Designing a nanobody against a bacterial dehydrogenase

The target is a bacterial dehydrogenase, or possibly one domain of it: MKKFFLFAFALFLSTSLHAQTEKELITDTINDYIEGTSYGNQDQVRNAFHPDLNLYSIRNGKLNVWFGQDYINGIIEGRDTGRKGKILSIDYENDVAVAKAEIIIPGRDAPFIDYFMLAKADGKWTIIHKAYTVKTSD

The starting binder is a nanobody of 117 residues: QLQLVESGGGLVQAGGSMRLSCAASGSIIKSVMGWHRQAPGKQRELVAAIGRTIEIEDDSVKGRFTISRDNTKNTVYLQMNSLKVEDTAVYYCARRKIINNKPYLYWGQGTQVTVSS

Co-folded model of the target and the binder:
């Protein structure tokens, strides 16, 4: 009788499964984007992007729009760009999120700052738009 | 067998430093590795994560904690500086894998960190 109780306790102590947090899932999506652009993997970037995603920046004082499909098609398959990313913040509510990352590109004097807007549909976070700029010194 | 073994926890005074280690039983090169913590009565929360091209440190520990890794030893580290009583928790190492475009987490057993005032 004592062995049955000990056996039951041992079985319940073997593993713990914990659901990923929303921040972890959002990190996975952003990793697909950064890693895909770092190693030249269009499909990995396509997995992170919503199909209707565009990229926005200010050029010469005006809004520049880069269509996301054109951006993806411009990625050279297999090219190692050396990009690295550091996520600076993630803020989410329910199924919408905003994230900020520093993007370091070898050979540039200053990193980029990427602002991601993300949404969760059918259990999957995708980047629905991105705005980006050159990091200011501070 | 996906085993993660945490070490380095214990008792430390507020303002002090501590370094946690997590040894993995297999290669971590292509994995996103992370540290999570669970304080009494609270949910487990992300502290920091590191992958091949990405890293994150949660806002609650930014500037105080640093994640790093040694791929040749399959080991991940969490350097914790300027420790506060609020950092008291069980710290868990996590190994992230993507299988069929779905993320999964594998957990260690945890190591207790206690910060006294």
């Amino acid at each position: 009788m004592k062995k049955f109780f000990l056996f039951a306790f041992a079985l319940f102590l073997s593993t713990s499964l914990h659901a990923q947090t929303e921040k972890e899932l959002i990190t996975d999506t952003i990793n697909d984007y950064i890693e895909g652009t770092s190693y030249g993997n269009q499909d990995q970037v396509r997995n992170a992007f919503h199909p209707d995603l565009n990229l926005y920046s200010i050029r010469n004082g005006k809004l520049n729009v880069w269509f996301g499909q054109d951006y993806i098609n411009g990625i050279i398959e297999g090219r190692d760009t050396g990009r690295k990313g550091k996520i600076l913040s993630i803020d989410y509510e329910n199924d919408v999120a905003v994230a900020k990352a520093e993007i370091i590109i070898p050979g540039r004097d200053a990193p980029f700052i990427d602002y991601f807007m993300l949404a969760k549909a059918d259990g999957k976070w995708t980047i629905i738009h991105k705005a980006y700029t050159v990091k200011t010194s501070d | 067998q996906l085993q993660l073994v945490e070490s380095g926890g214990g008792l430390v005074q507020a303002g002090g430093s501590m370094r946690l280690s997590c040894a993995a039983s297999g290669s971590i090169i292509k994995s996103v590795m992370g540290w999570h913590r669970q304080a009494p009565g609270k949910q487990r929360e992300l502290v920091a994560a590191i992958g091949r091209t990405i890293e994150i440190e949660d806002d609650s520990v930014k500037g105080r904690f640093t994640i790093s890794r040694d791929n040749t030893k399959n080991t991940v580290y969490l350097q914790m500086n300027s420790l506060k009583v609020e950092d008291t928790a069980v710290y868990y190492c996590a190994r992230r894998k993507i299988i069929n475009n779905k993320p999964y987490l594998y957990w260690g057993q945890g190591t207790q960190v206690t910060v006294s005032s």

The site of interest on the target has a largely helical stretch, from L17 to Y39, beside a strand running from K84 to I90. The helical part carries the acidic E24, D28, D32 and E35, the polar Q20 and N31, and the hydrophobic I34.

Residues are numbered sequentially along each chain, not by an antibody scheme, and the nanobody's binding loops are CDR1, CDR2 and CDR3. All structures and binding effects here are predictions from modelled interfaces, not measurements. Each trial makes replacements in the current lead, the best binder so far.

Trial 1 makes I29A in CDR1 and I54V in CDR2. Under this pair, the predicted affinity moves downward. Both replacements trim hydrophobic side chains, but neither the starting design nor the variant can be placed reliably on the target, so contacts cannot explain the loss.

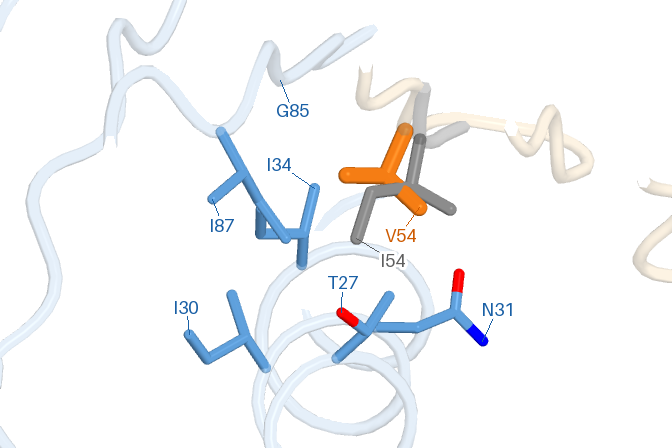
I54V near target I30, N31, I34 and I87, with the old side chain gray, the new one orange and target residues blue. The close-ups each come from a single predicted structure, whose polar contacts are dashed; the text counts only contacts that most of the models share.

Trial 2 makes R96H and P103R in CDR3. The thing to know about them is that they weaken the predicted interaction. The loop loses an arginine in one place and gains one where a rigid proline was, and its placement stays uncertain.

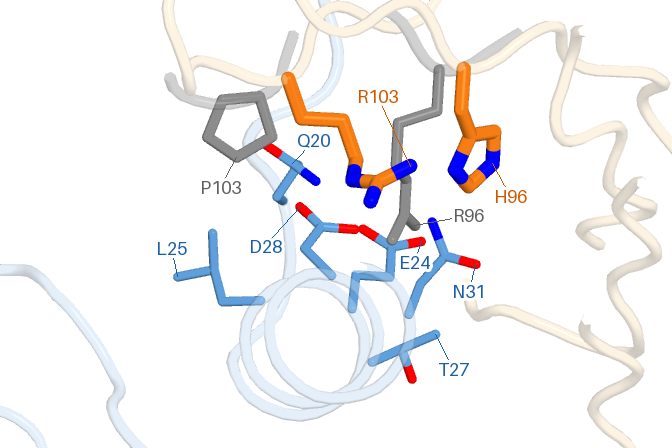
R96H and P103R with target Q20, E24, L25 and D28.

Trial 3 evaluates I54H and E55F in CDR2 with I98R in CDR3, and the computed call is neutral. Despite considerable changes in charge and shape, no dependable binding mode emerges, and the replacements are not kept.

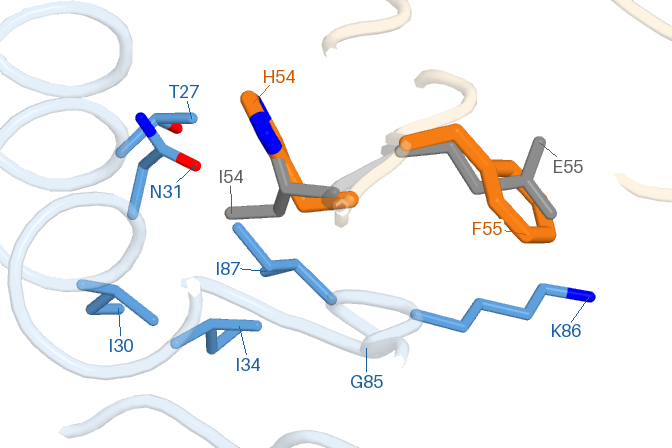
I54H and E55F with target N31, I34, K86 and I87.

Trial 4 combines I54L in CDR2 with P103Q and Y104N in CDR3. Under these, the interface is expected to become weaker. An aliphatic side chain is reshaped and two rings give way to polar amides, but there is no trustworthy geometry to show which matters.

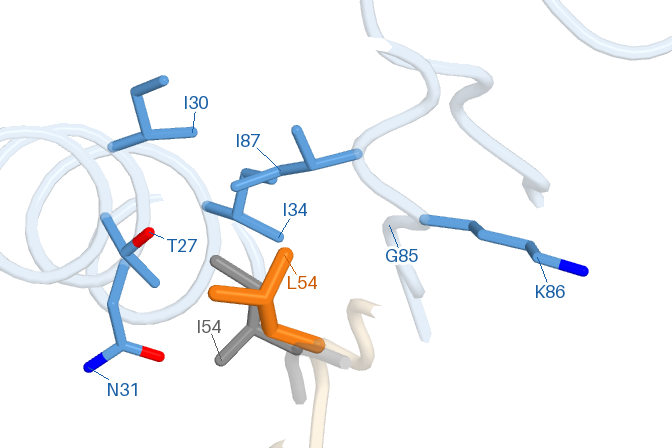
I54L with target I30, N31, I34 and I87.

Trial 5 brings I56M in CDR2 and L105W in CDR3. Carrying them, the modelled complex appears less stable than the current lead. A flexible methionine and a bulky tryptophan keep both positions hydrophobic and leave the binder's orientation unresolved.

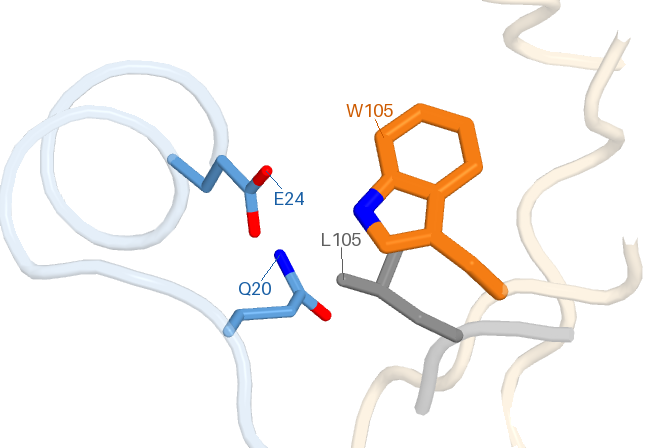
L105W with target Q20 and E24.

Trial 6 makes R52K in CDR2 and N101S in CDR3, and the predicted affinity moves downward. The first preserves positive charge and the second polarity. Again there are no reliable contacts to interpret, and the starting design remains the current lead.

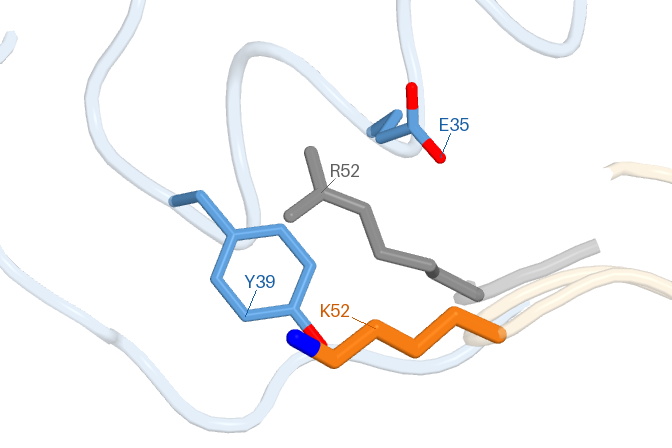
R52K with target E35 and Y39.

Trial 7 makes N101G and L105H in CDR3. The thing to know about this pair is that it greatly strengthens the predicted interaction. The binder now has a defined placement, in which its H105 hydrogen-bonds to target Q20 and E24, something a leucine side chain cannot do. Binder G101 has no lasting contact, though glycine may let the loop bend differently. Neither replacement can be credited alone, and both are carried forward.

In this new lead, CDR2 pairs backbone to backbone with the target strand, while binder R52 and R96 form salt bridges to the acidic helix.

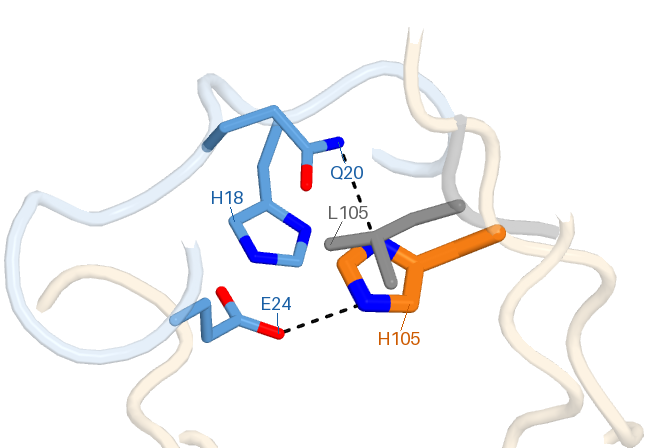
L105H with target H18, Q20 and E24.

Trial 8 evaluates T53V and I54V in CDR2, and the computed call is unfavorable. Valine resembles threonine in shape but lacks its hydroxyl, so binder position 53 loses a hydrogen bond to target N31 while gaining contact with target I34 and K84. The shorter V54 stays against target I34 and I87 but leaves I30 and N31. The binder shifts, and its R96 loses a hydrogen bond to target Q20. The lost polar contacts may outweigh the new packing.

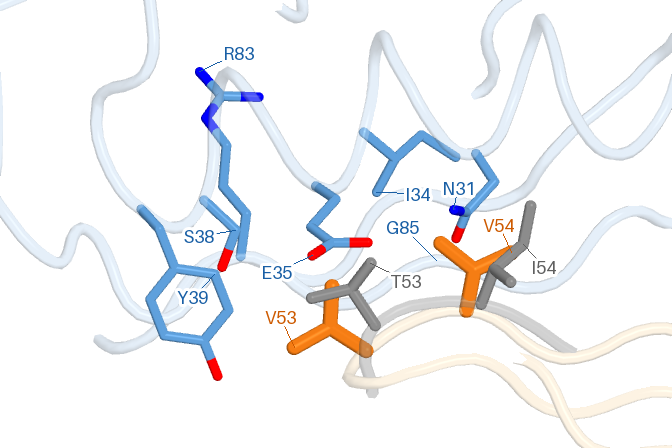
T53V and I54V with target N31, I34, E35 and Y39.

Trial 9 repeats T53V and I54V and adds R96I in CDR3. The interface is expected to become neither stronger nor weaker. Binder position 96 gives up its salt bridges to target E24 and D28, and the isoleucine only grazes E24. Meanwhile the binder moves, bringing its I98 against target L25 and D28, which may compensate. Since the valines alone fare worse, R96 appears dispensable in this setting. The current lead stays.

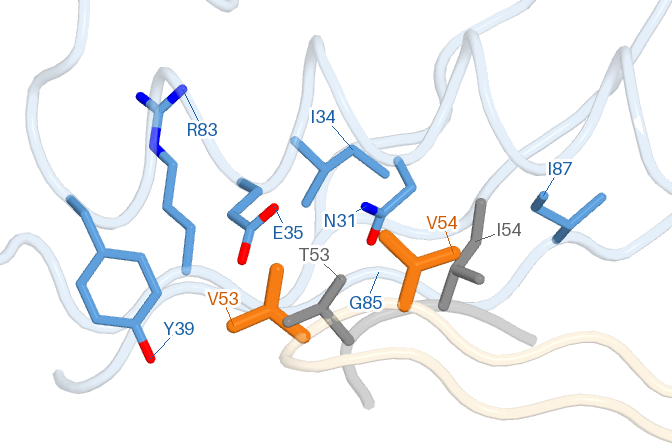
T53V and I54V with target N31, I34, Y39 and I87.

Trial 10 makes E55D and E57A in CDR2. Carrying them, the modelled complex appears far less stable than the current lead. Binder E55 had rested against target K86 and made backbone hydrogen bonds to G85 and I87, while binder E57 only brushed that lysine. The variant has no reliable placement. Shortening one acid and removing another beside a positive charge may unsettle the strand pairing, though the two effects cannot be separated.

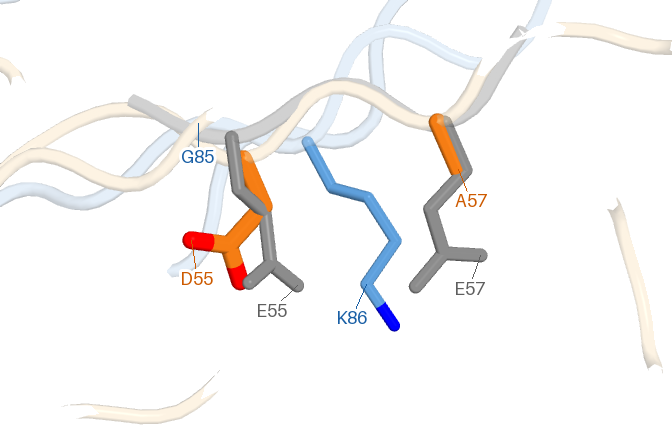
E55D and E57A with target G85 and K86.

Trial 11 makes R52G in CDR2 and I98Q in CDR3. Under these, the predicted affinity moves downward. Glycine keeps the backbone hydrogen bond to target K84, but loses the arginine's salt bridge to target E35 and its packing against E35 and Y39. Binder Q98 makes only glancing contacts, as the isoleucine did, and the binder shifts. Losing the arginine is a plausible cause, though it is not isolated.

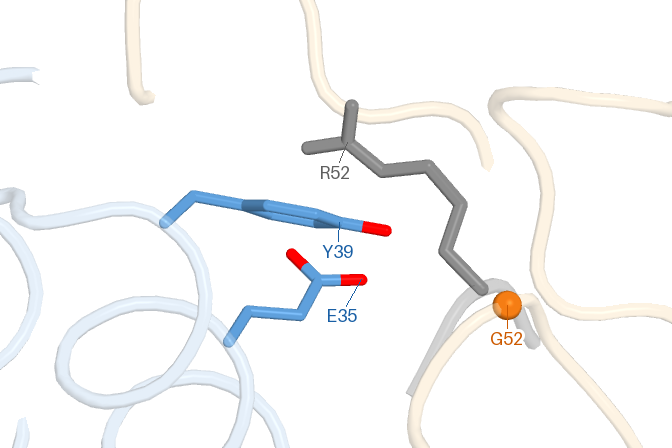
R52G with target E35 and Y39.

Trial 12 makes T53S in CDR2 and P103V in CDR3. The thing to know here is that they weaken the predicted interaction. Serine hydrogen-bonds to target S38 instead of N31 and, lacking threonine's methyl group, no longer lies against target E35 and Y39. Binder V103 trades target L25 for D28, and binder R96 and H105 lose their hydrogen bonds to target Q20. Either loop could be responsible.

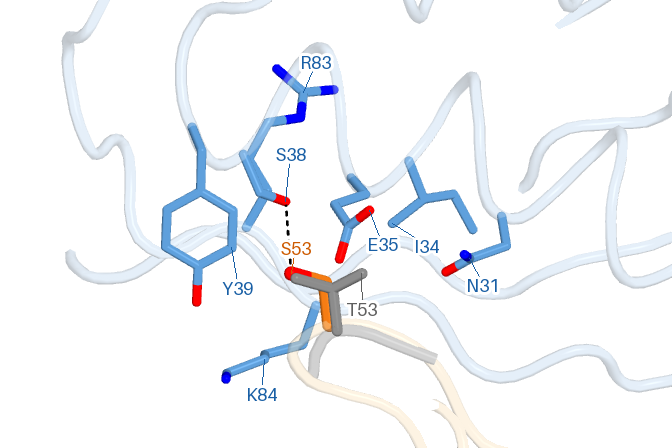
T53S with target N31, E35, S38 and Y39.

Trial 13 evaluates G51S, T53V and I54V in CDR2, and the computed call is favorable. Where glycine had no steady contact, binder S51 hydrogen-bonds to target N31. Binder V53 nestles against target I34, E35 and Y39 and keeps its backbone bond to G85, while binder V54 meets target N31, I34 and I87.

The only difference from trial 8 is G51S, so the serine turns a predicted loss into a gain. It probably takes over the hydrogen bond that T53 supplied, leaving V53 free to pack. All three replacements join the current lead.

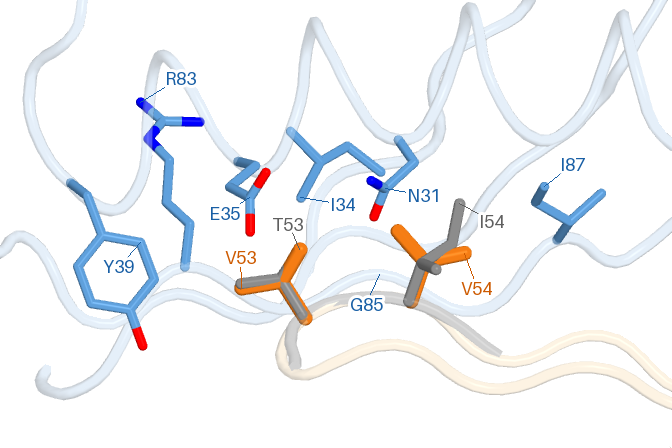
T53V and I54V with target N31, I34, Y39 and G85.

Trial 14 makes R52V and V53I in CDR2 and H105N in CDR3. Under these, the interface is expected to become much weaker. Binder R52 had paired with target E35, and binder H105 had hydrogen-bonded to target E24, but the variant cannot be docked with any confidence. Valine cannot form a salt bridge, isoleucine may crowd position 53, and asparagine may not reach its partner. Any of these could contribute.

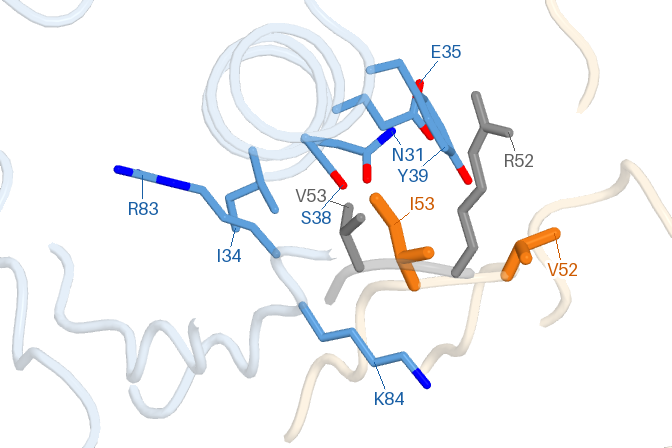
R52V and V53I with target I34, E35 and Y39.

Trial 15 makes E57Y in CDR2 and H105K in CDR3. Carrying them, the modelled complex appears more stable than the current lead. Binder K105 stays against target Q20 and forms a salt bridge to target E24, where histidine made a hydrogen bond. Binder Y57 has no persistent contact. The binder also shifts, so that its V32 meets target N31, its W107 meets target E24, and its R96 pairs with target D32, at the cost of some packing by binder I98 and P103. A full positive charge facing the acidic helix is an appealing explanation, but the tyrosine may act indirectly. Both replacements are kept.

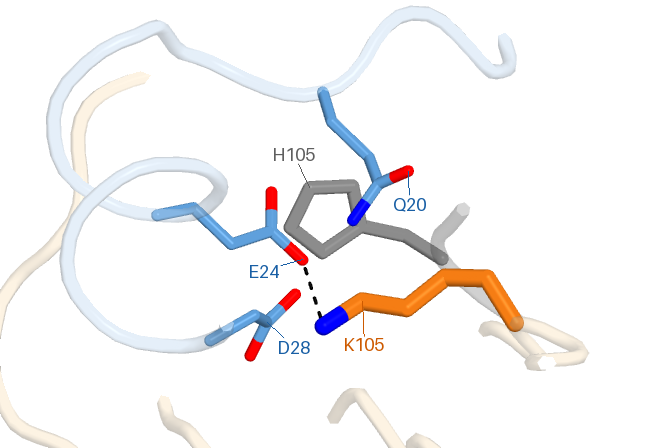
H105K with target Q20, E24 and D28, the old binder laid onto the new pose.

The best design overall comes from trial 15 and carries G51S, T53V, I54V, E57Y, N101G and L105K relative to the start: QLQLVESGGGLVQAGGSMRLSCAASGSIIKSVMGWHRQAPGKQRELVAAISRVVEIYDDSVKGRFTISRDNTKNTVYLQMNSLKVEDTAVYYCARRKIINGKPYKYWGQGTQVTVSS

It is predicted to bind far better than the starting design, although confidence in its modelled interface is only moderate.

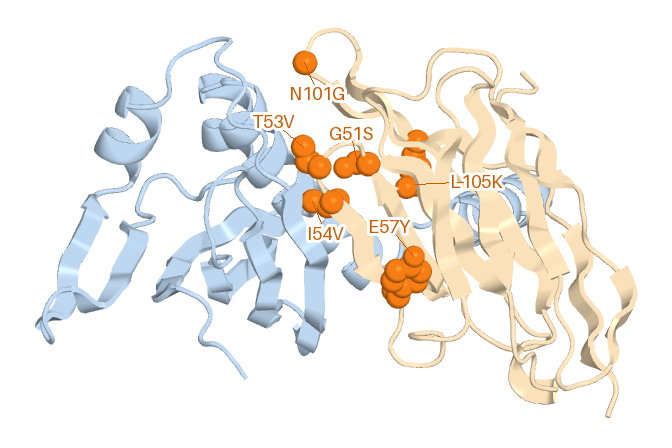
The whole final complex, with the target pale blue, the binder pale orange and side chains that differ from the start as orange spheres.

Against this target, the predictions favor a CDR2 that spans strand and helix. The backbone of binder positions 53 and 55 pairs with target G85 and I87, binder E55 lies against target K86, and binder I56 covers target I87 and I90. Compact valines suit positions 53 and 54 around target I34 when a serine at 51 offers a hydroxyl to target N31.

They also favor long, positive side chains facing the acidic helix: binder R52 at target E35, and binder K105 at target E24. Binder R96 pairs with target D28 and D32, though it seemed replaceable in an earlier lead. Framework residues H36, R44, L46 and W107 of the binder extend the interface toward target L17, K23 and E24. Binder G101 and Y57 accompany predicted gains, but their own roles are unknown.

The predictions disfavor the two valines on their own, and combinations that strip the arginine from position 52, shrink 53 to serine, trim the acids at 55 and 57 together, or put tryptophan or asparagine at 105. Because those replacements come in groups, each warning applies most firmly to the combination tried.